Reading a nanobody interface with a DUF1795 protein

Our starting design is a nanobody modelled against a DUF1795 domain-containing protein from Bacillaceae, and it makes most of its contacts through CDR3. All structures and binding outcomes here come from computation, and none has been measured.

Target sequence: MLDEVDRTNFNVLVESLPEEMTLDEYISLATSNTGFEYLSNENYTVDGQEWNEVVSLNHQEGTKLNQRTFMIGTDVYIFSYASLPENYDKHIEVFESITDSVAIQ

Starting nanobody: QVQLQESGGGLVQAGGSLRLSCAASGHTSRISVMGWFRQAPGKEREFVGAINWNGGSTSYADSVKDRFTISRDNAKNTVYLEMNNLKPEDTAVYYCAAAEFSFGLVGIPGFYDYWGQGTQVTVSS

Structure prediction before any mutation:
Amino acid sequence: MLDEVDRTNFNVLVESLPEEMTLDEYISLATSNTGFEYLSNENYTVDGQEWNEVVSLNHQEGTKLNQRTFMIGTDVYIFSYASLPENYDKHIEVFESITDSVAIQ
Amino acid sequence: QVQLQESGGGLVQAGGSLRLSCAASGHTSRISVMGWFRQAPGKEREFVGAINWNGGSTSYADSVKDRFTISRDNAKNTVYLEMNNLKPEDTAVYYCAAAEFSFGLVGIPGFYDYWGQGTQVTVSS
């Protein structure tokens, strides 16, 4: 008997913008026309740094996502967690712990 | 307005190699990512790979990982898809695409604002 390995995906991307914009402007543009179902979209603060969290369903791929984002100047830091919806709760606390621990200042 | 033009498609034997080009023109200063997608007859368009315009990091679909390589020539506003060890299942129309914002989700067609017209790749056995 072989158990399948649960491979929830976590990545970090830095996206450099051609010009400055606010976090709210970025998130509004980035979440437009995706075809995703957005379950929540909230800003929060960790150690004086503003972050955004979106939770969504990608119905085309059958996945649930949590993305946490902050900006420094024109650099956008995007932390993405993706899983099957039934597996979402298994590892989300690790993702939350890692992103809550990011030292920016 | 950004225009994208693919080239380099054609017929190739299985195990062979082919390089596709995608030239971008127009107002390209706001592009953050360039992607490659493909569509076989009767199937939905599927992600092949992408390259971030700044920094040059690349991402690939599992089905092409280690066989396909994306690179760019910033001076020419051109990205390339180098395809090696081609298989009959790689037969498709290949599209390049460009997006102003990726939100880390380079594999989602809805993030791409601009699309080329496609170039046919046919891999014979």

Numbering runs sequentially along each chain, without an antibody scheme. Every mutation is in the binder, and target residues are identified as such.

In CDR3, Phe101 rests against target Leu17, Met21, Tyr26 and Leu29, while Ser102 hydrogen-bonds to target Glu15. Phe103 lies between a target helix and neighbouring strands, and Leu105, Ile108 and Phe111 cover the target loop bearing Thr34 and Phe36. In CDR1, Arg30 forms a salt bridge with target Glu19 and Ser32 bonds to target Glu15. Asn54, in CDR2, bonds to the backbone of target Ser16. This design is our first running best.

1. Q: True or false: the Asn54→Arg, Glu100→Leu variant is predicted to bind less tightly than the running best. A: True. Asn54 has its backbone bond to target Ser16, while CDR3's Glu100 only grazes target Glu15. The variant cannot be placed reliably, so the contacts cannot tell us which mutation matters.

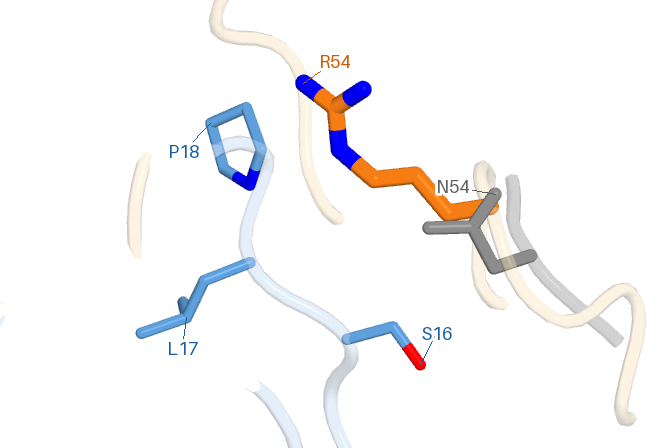
Asn54→Arg beside target Ser16, Leu17 and Pro18, with the old side chain gray, the new one orange and target residues blue. Here and below, any dashes link polar atoms that lie close in one sampled model; only those that persist from model to model count as bonds in the text.

2. Q: Would swapping in Ser29→Asp, Ser102→Arg, Phe103→Ile and Phe111→Glu improve predicted binding? A: No, it is a setback, and the pose becomes uncertain. CDR1's Ser29 has little contact to lose, but Ser102 bonds to target Glu15 and both phenylalanines cover target surface. Adding three charges while removing two rings may disturb too much.

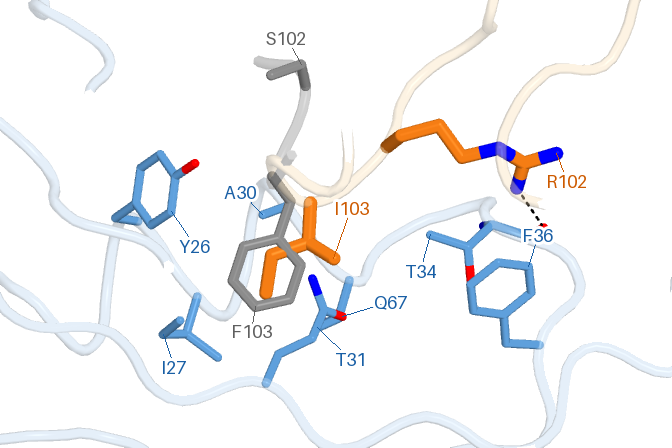
Phe103→Ile and Ser102→Arg, with target Tyr26, Ala30, Phe36 and Gln67.

3. Q: Is Ser29→Phe with Asn52→Met, Val106→Leu and Phe111→Gln a predicted upgrade? A: Yes, a large one, and all four carry forward. Met52 in CDR2 and Leu106 in CDR3 now lie against target Leu13, which their predecessors scarcely reached, and Met52 also meets target Glu15. Gln111 trades contact with target Thr34 for a hydrogen bond to the backbone of target Ala30. Phe29 still only brushes target Pro18. Longer nonpolar side chains plausibly suit the target leucine, though the credit is shared.

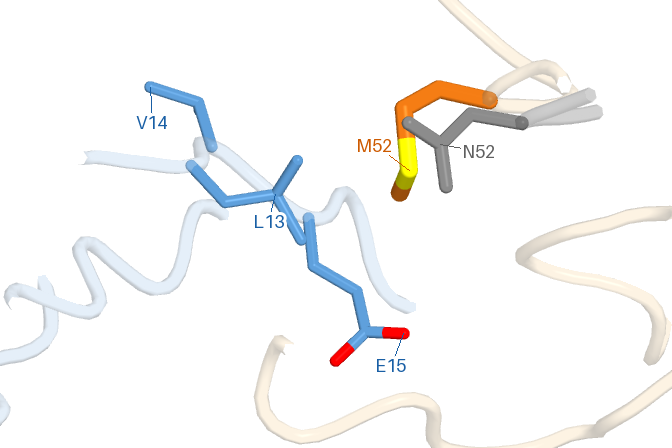
Asn52→Met beside target Leu13, Val14 and Glu15.

4. Q: True or false: Phe103→Ile with Gly110→Asp weakens modelled binding. A: True, greatly, and no dependable pose remains. Phe103 touches target Tyr26, Ala30, Gln67 and Ile78, among others, and isoleucine's early branch may fit poorly there. Asp110 also adds charge where CDR3 skims target Asn33.

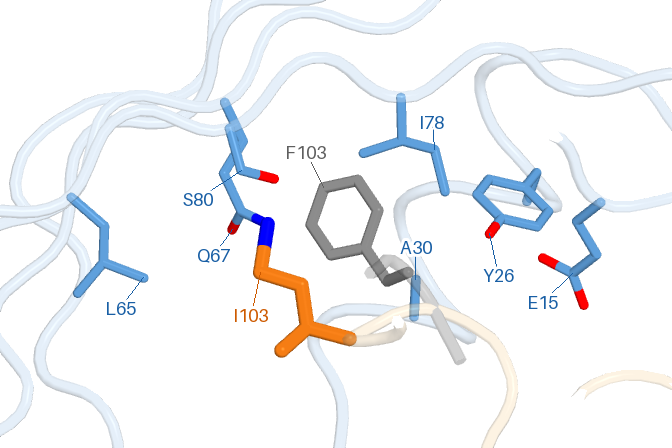
Phe103→Ile among target Tyr26, Ala30, Gln67 and Ile78.

5. Q: Would switching to Asn54→Gln and Leu105→Phe improve our predicted hit? A: No, it is a major setback. Gln54 keeps the contact with target Ser16. Phe105 stays against target Phe36 but exchanges target Thr34 for Gln67. These modest shifts do not explain so large a loss.

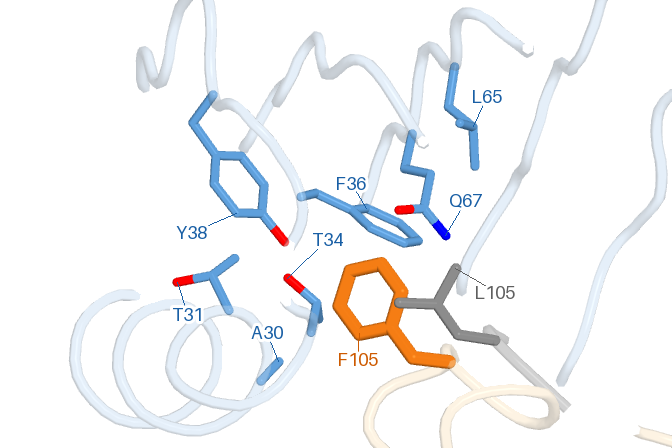
Leu105→Phe near target Thr34, Phe36 and Gln67.

6. Q: Is Ser32→Thr with Asn54→Arg an upgrade in the model? A: Yes, and both join the running best. Thr32 keeps a hydroxyl bonded to target Glu15 while adding a methyl group. Arg54 extends its contact from target Ser16 to Pro18, probably helped by its long aliphatic stem. It also appeared in losing variant 1, so its company seems to matter.

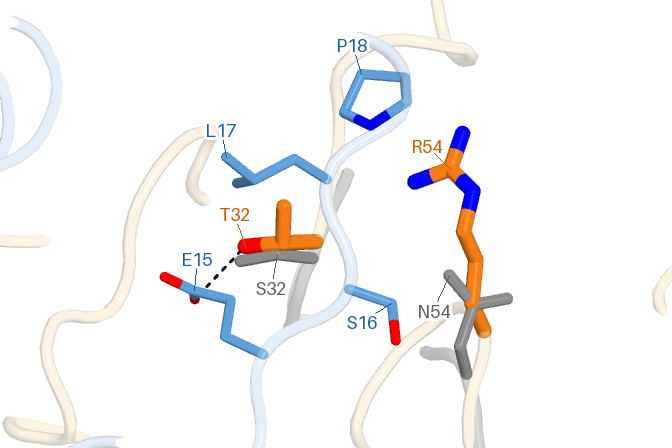
Ser32→Thr and Asn54→Arg along target Glu15, Ser16, Leu17 and Pro18.

7. Q: True or false: Arg54→Asn with Phe101→His is expected to loosen binding. A: True, by a wide margin, and the placement is unreliable. Phe101 occupies a largely nonpolar patch of target Leu17, Met21, Tyr26, Leu29 and Ala30. The smaller, polar histidine probably suits it poorly, although arginine's reach is removed too.

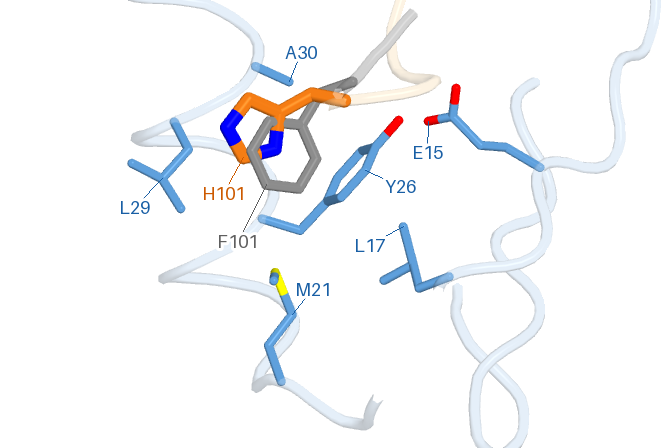
Phe101→His, laid onto the earlier design's pose, with target Leu17, Met21, Tyr26 and Leu29.

8. Q: Would reverting Arg54→Asn and Gln111→Phe improve predicted binding? A: No, it is a severe setback. Asn54 makes no lasting target contact. Phe111 lies against target Ala30 and Thr34, but its ring cannot donate glutamine's hydrogen bond. Either loss could contribute.

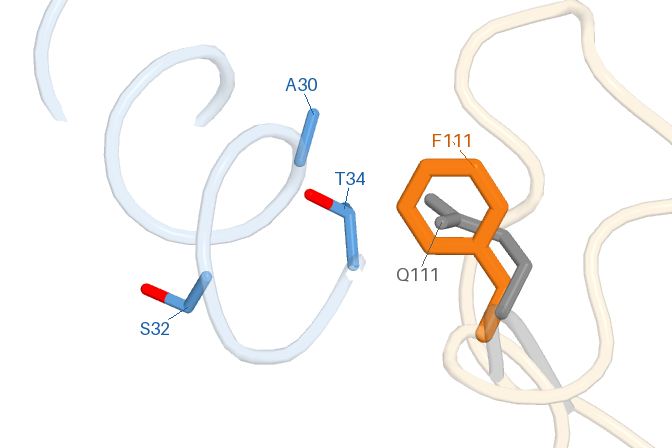
Gln111→Phe beside target Ala30, Ser32 and Thr34.

9. Q: Is Arg30→Phe with Leu106→Met a predicted upgrade? A: No, it is a steep downgrade. Met106 makes fuller contact with target Leu13, but Phe30 merely skims target Pro18 and Glu19. Losing the salt bridge to that glutamate is the likelier cost.

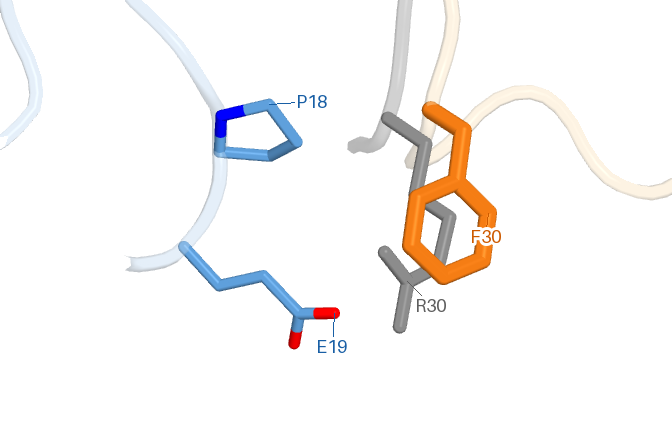
Arg30→Phe beside target Pro18 and Glu19.

10. Q: True or false: the Phe29→Trp, Leu105→Phe variant binds less tightly in the model. A: True, much less. Trp29 loosens the contact Phe29 now has with target Pro18. Phe105 reaches beyond target Phe36 to Ala30 and Gln67, and the pose shifts. The larger rings may displace the binder, so extra contacts need not mean a better fit.

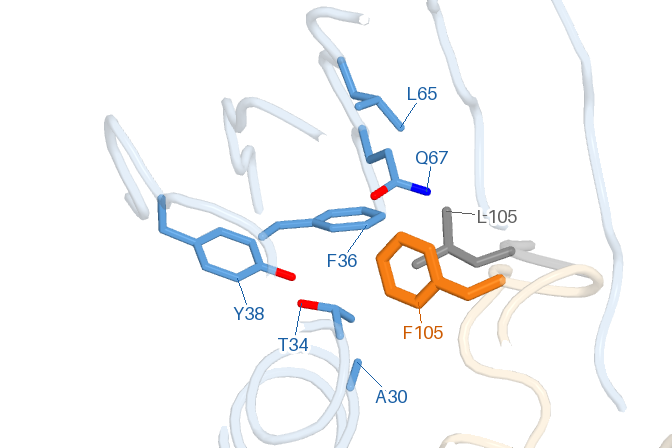
Leu105→Phe near target Ala30, Phe36 and Gln67.

11. Q: Would adopting Phe29→Thr, Arg54→Phe, Phe103→Glu and Ile108→Ser improve our predicted hit? A: No, it is a large setback, with no trustworthy pose. The original residues cover target Pro18, the helix and Phe36. Putting a charge in the mostly nonpolar site of Phe103 is one plausible cause among several.

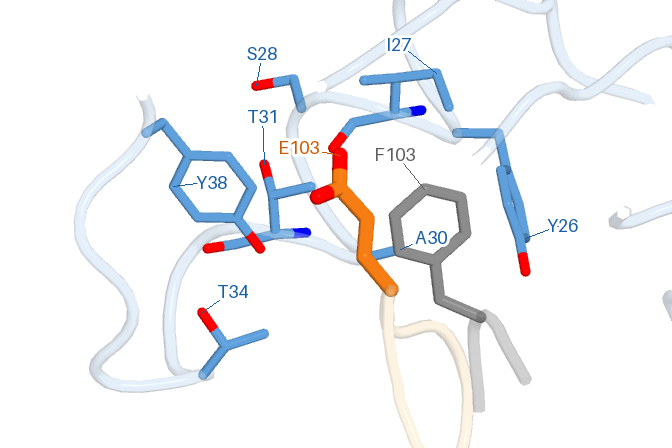
Phe103→Glu, laid onto the earlier design's pose, with target Tyr26, Ile27, Ala30 and Thr31.

12. Q: Is Phe103→Pro with Gly104→Ala an expected upgrade? A: No, it is a sharp downgrade, and the model cannot settle on a placement. The backbone of Phe103 bonds to target Tyr26 and Gln67, and proline lacks a backbone NH. Alanine may also restrict CDR3 where Gly104 passes target Leu13 and Ile78.

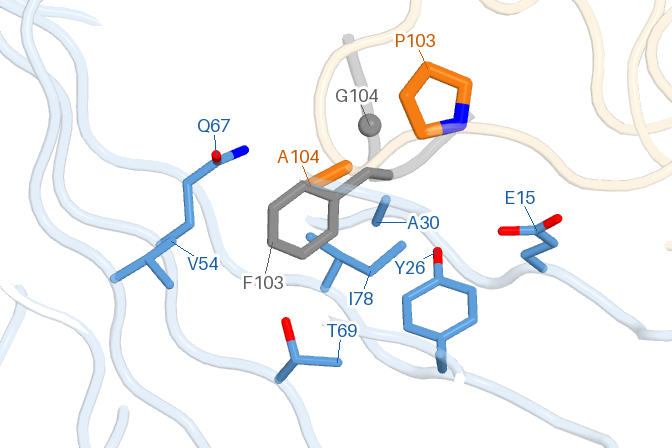
Phe103→Pro and Gly104→Ala, with target Tyr26, Gln67 and Ile78.

13. Q: True or false: Ser102→Thr with Leu105→Ala reduces predicted affinity. A: True, substantially. Thr102 preserves the bonds to target Glu15, but Ala105 appears too short to reach target Phe36. Thr32 and Met52 also lose target Glu15, while Gln111 gains target Thr34. A conservative swap at one position does not guarantee undisturbed neighbours.

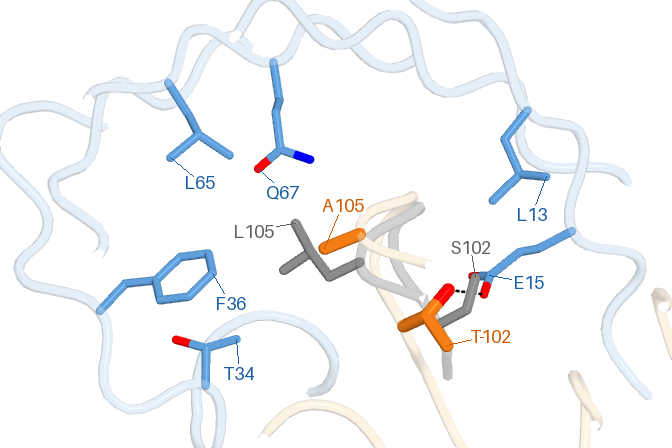
Ser102→Thr and Leu105→Ala, with target Glu15 and Phe36.

14. Q: Would swapping in Met52→Leu and Gln111→Lys improve modelled binding? A: No, it is a heavy setback. Leu52 keeps target Leu13 but loses Glu15. Lys111 bonds to the backbone of target Leu29, Ala30 and Ser32, yet the pose moves and Phe101 loses target Ala30. The new bonds may come at the expense of overall fit.

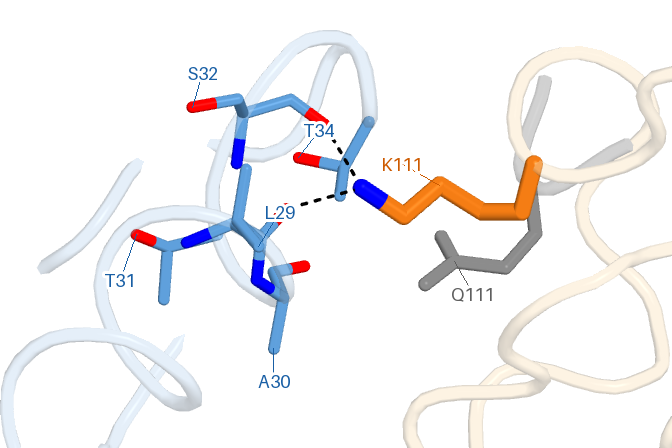
Gln111→Lys beside target Leu29, Ala30 and Ser32.

15. Q: Is Thr32→Ala with Arg54→Asn a predicted upgrade? A: No, it is a big downgrade. Ala32 has no hydroxyl for target Glu15, and Asn54 lets go of target Ser16 and Pro18. Phe29, Phe101 and Phe103 each shed a contact, although Gln111 gains target Thr34. This suggests that these two positions help seat the other loops.

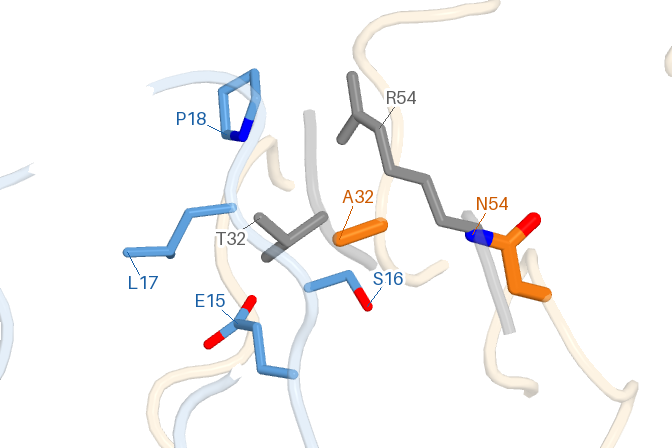
Thr32→Ala and Arg54→Asn along target Glu15, Ser16 and Pro18.

16. Q: True or false: Phe29→Thr with Phe103→Asp is predicted to weaken binding. A: True, markedly, leaving the pose in doubt. One ring leaves target Pro18, and the other leaves the site lined by target Tyr26 and Ile78. Burying a short, charged aspartate there would probably be costly.

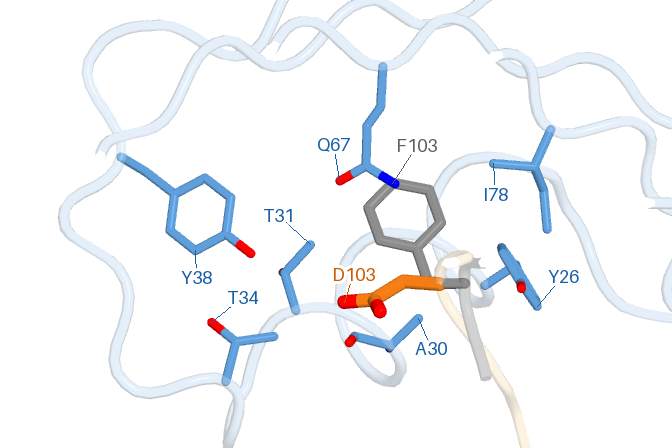
Phe103→Asp, laid onto the earlier design's pose, with target Tyr26, Ala30, Gln67 and Ile78.

17. Q: Would restoring Met52→Asn and Arg54→Asn improve our predicted hit? A: No, it is a setback. The asparagines only brush target Leu13, Val14 and Ser16, and Phe29 loses target Pro18. CDR2 seems to need longer side chains to reach this strand.

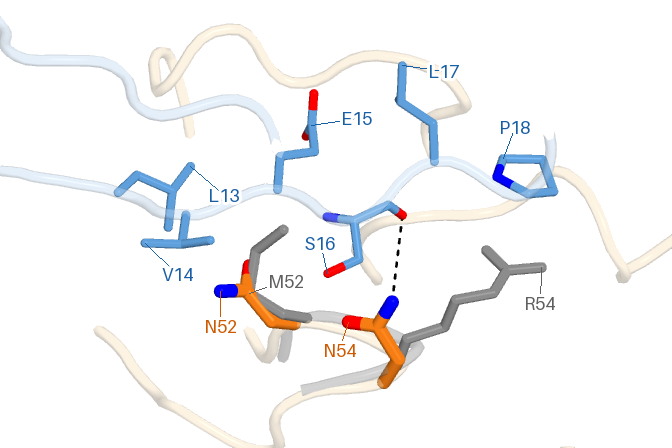
Met52→Asn and Arg54→Asn along target Leu13 through Pro18.

18. Q: Is Glu100→Leu with Phe103→Leu a predicted upgrade? A: Yes, and both are kept. Leu100 lightly touches target Glu15 and Leu17, and removing a negative charge near that glutamate may help, though this mutation was also in losing variant 1. Leu103 gives up side-chain contact with the helix but retains target Gln67 and Ile78, plus backbone bonds to target Tyr26 and Gln67. Arg54 gains a bond to the backbone of target Ser16, Ile108 gains target Thr34, and Phe29 loses target Pro18. Neither mutation can be credited alone.

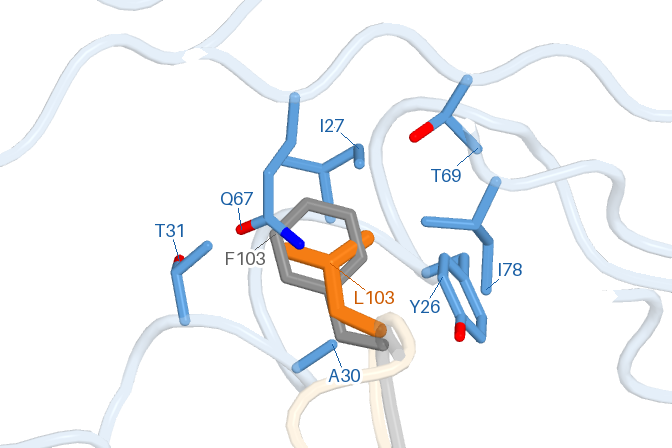
Phe103→Leu among target Tyr26, Ala30, Gln67 and Ile78.

Variant 18 is the overall best, predicted to bind far better than the start. Its interface is confidently modelled and includes a hydrogen bond from framework Glu44 to target Gln60.

Final nanobody: QVQLQESGGGLVQAGGSLRLSCAASGHTFRITVMGWFRQAPGKEREFVGAIMWRGGSTSYADSVKDRFTISRDNAKNTVYLEMNNLKPEDTAVYYCAAALFSLGLLGIPGQYDYWGQGTQVTVSS

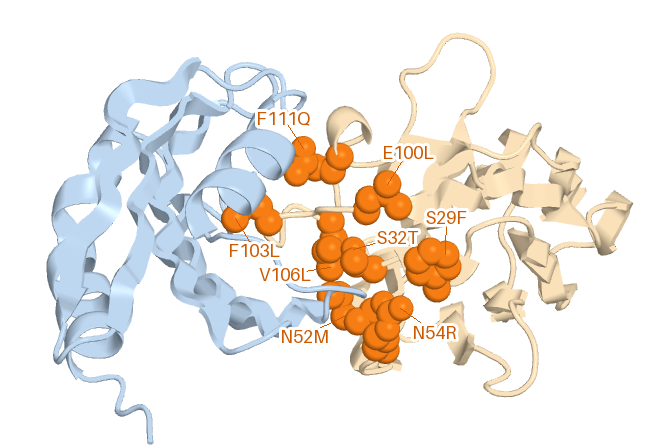
The final complex, with the target pale blue, the binder pale orange and side chains that differ from the start as orange spheres.

So what does this target want? The predictions favor a nonpolar CDR3 core: Phe101 against target Leu17, Met21 and the helix, Leu103 beside target Gln67 and Ile78, and Leu105 and Ile108 over target Phe36. Around that core, they favor small hydroxyl side chains at binder positions 32 and 102 facing target Glu15, and Gln111 bonding to the backbone of target Ala30. Along the target's Leu13 to Pro18 stretch, they favor the reach of Met52, Arg54 and Leu106.

They count against variants with charge, proline or isoleucine at binder position 103, histidine at 101, or alanine or phenylalanine at 105, and against returning CDR2 to asparagines. Keeping Arg30 also looks prudent, although its salt bridge is not among the final contacts. Because every variant combines mutations, each of these preferences is an inference.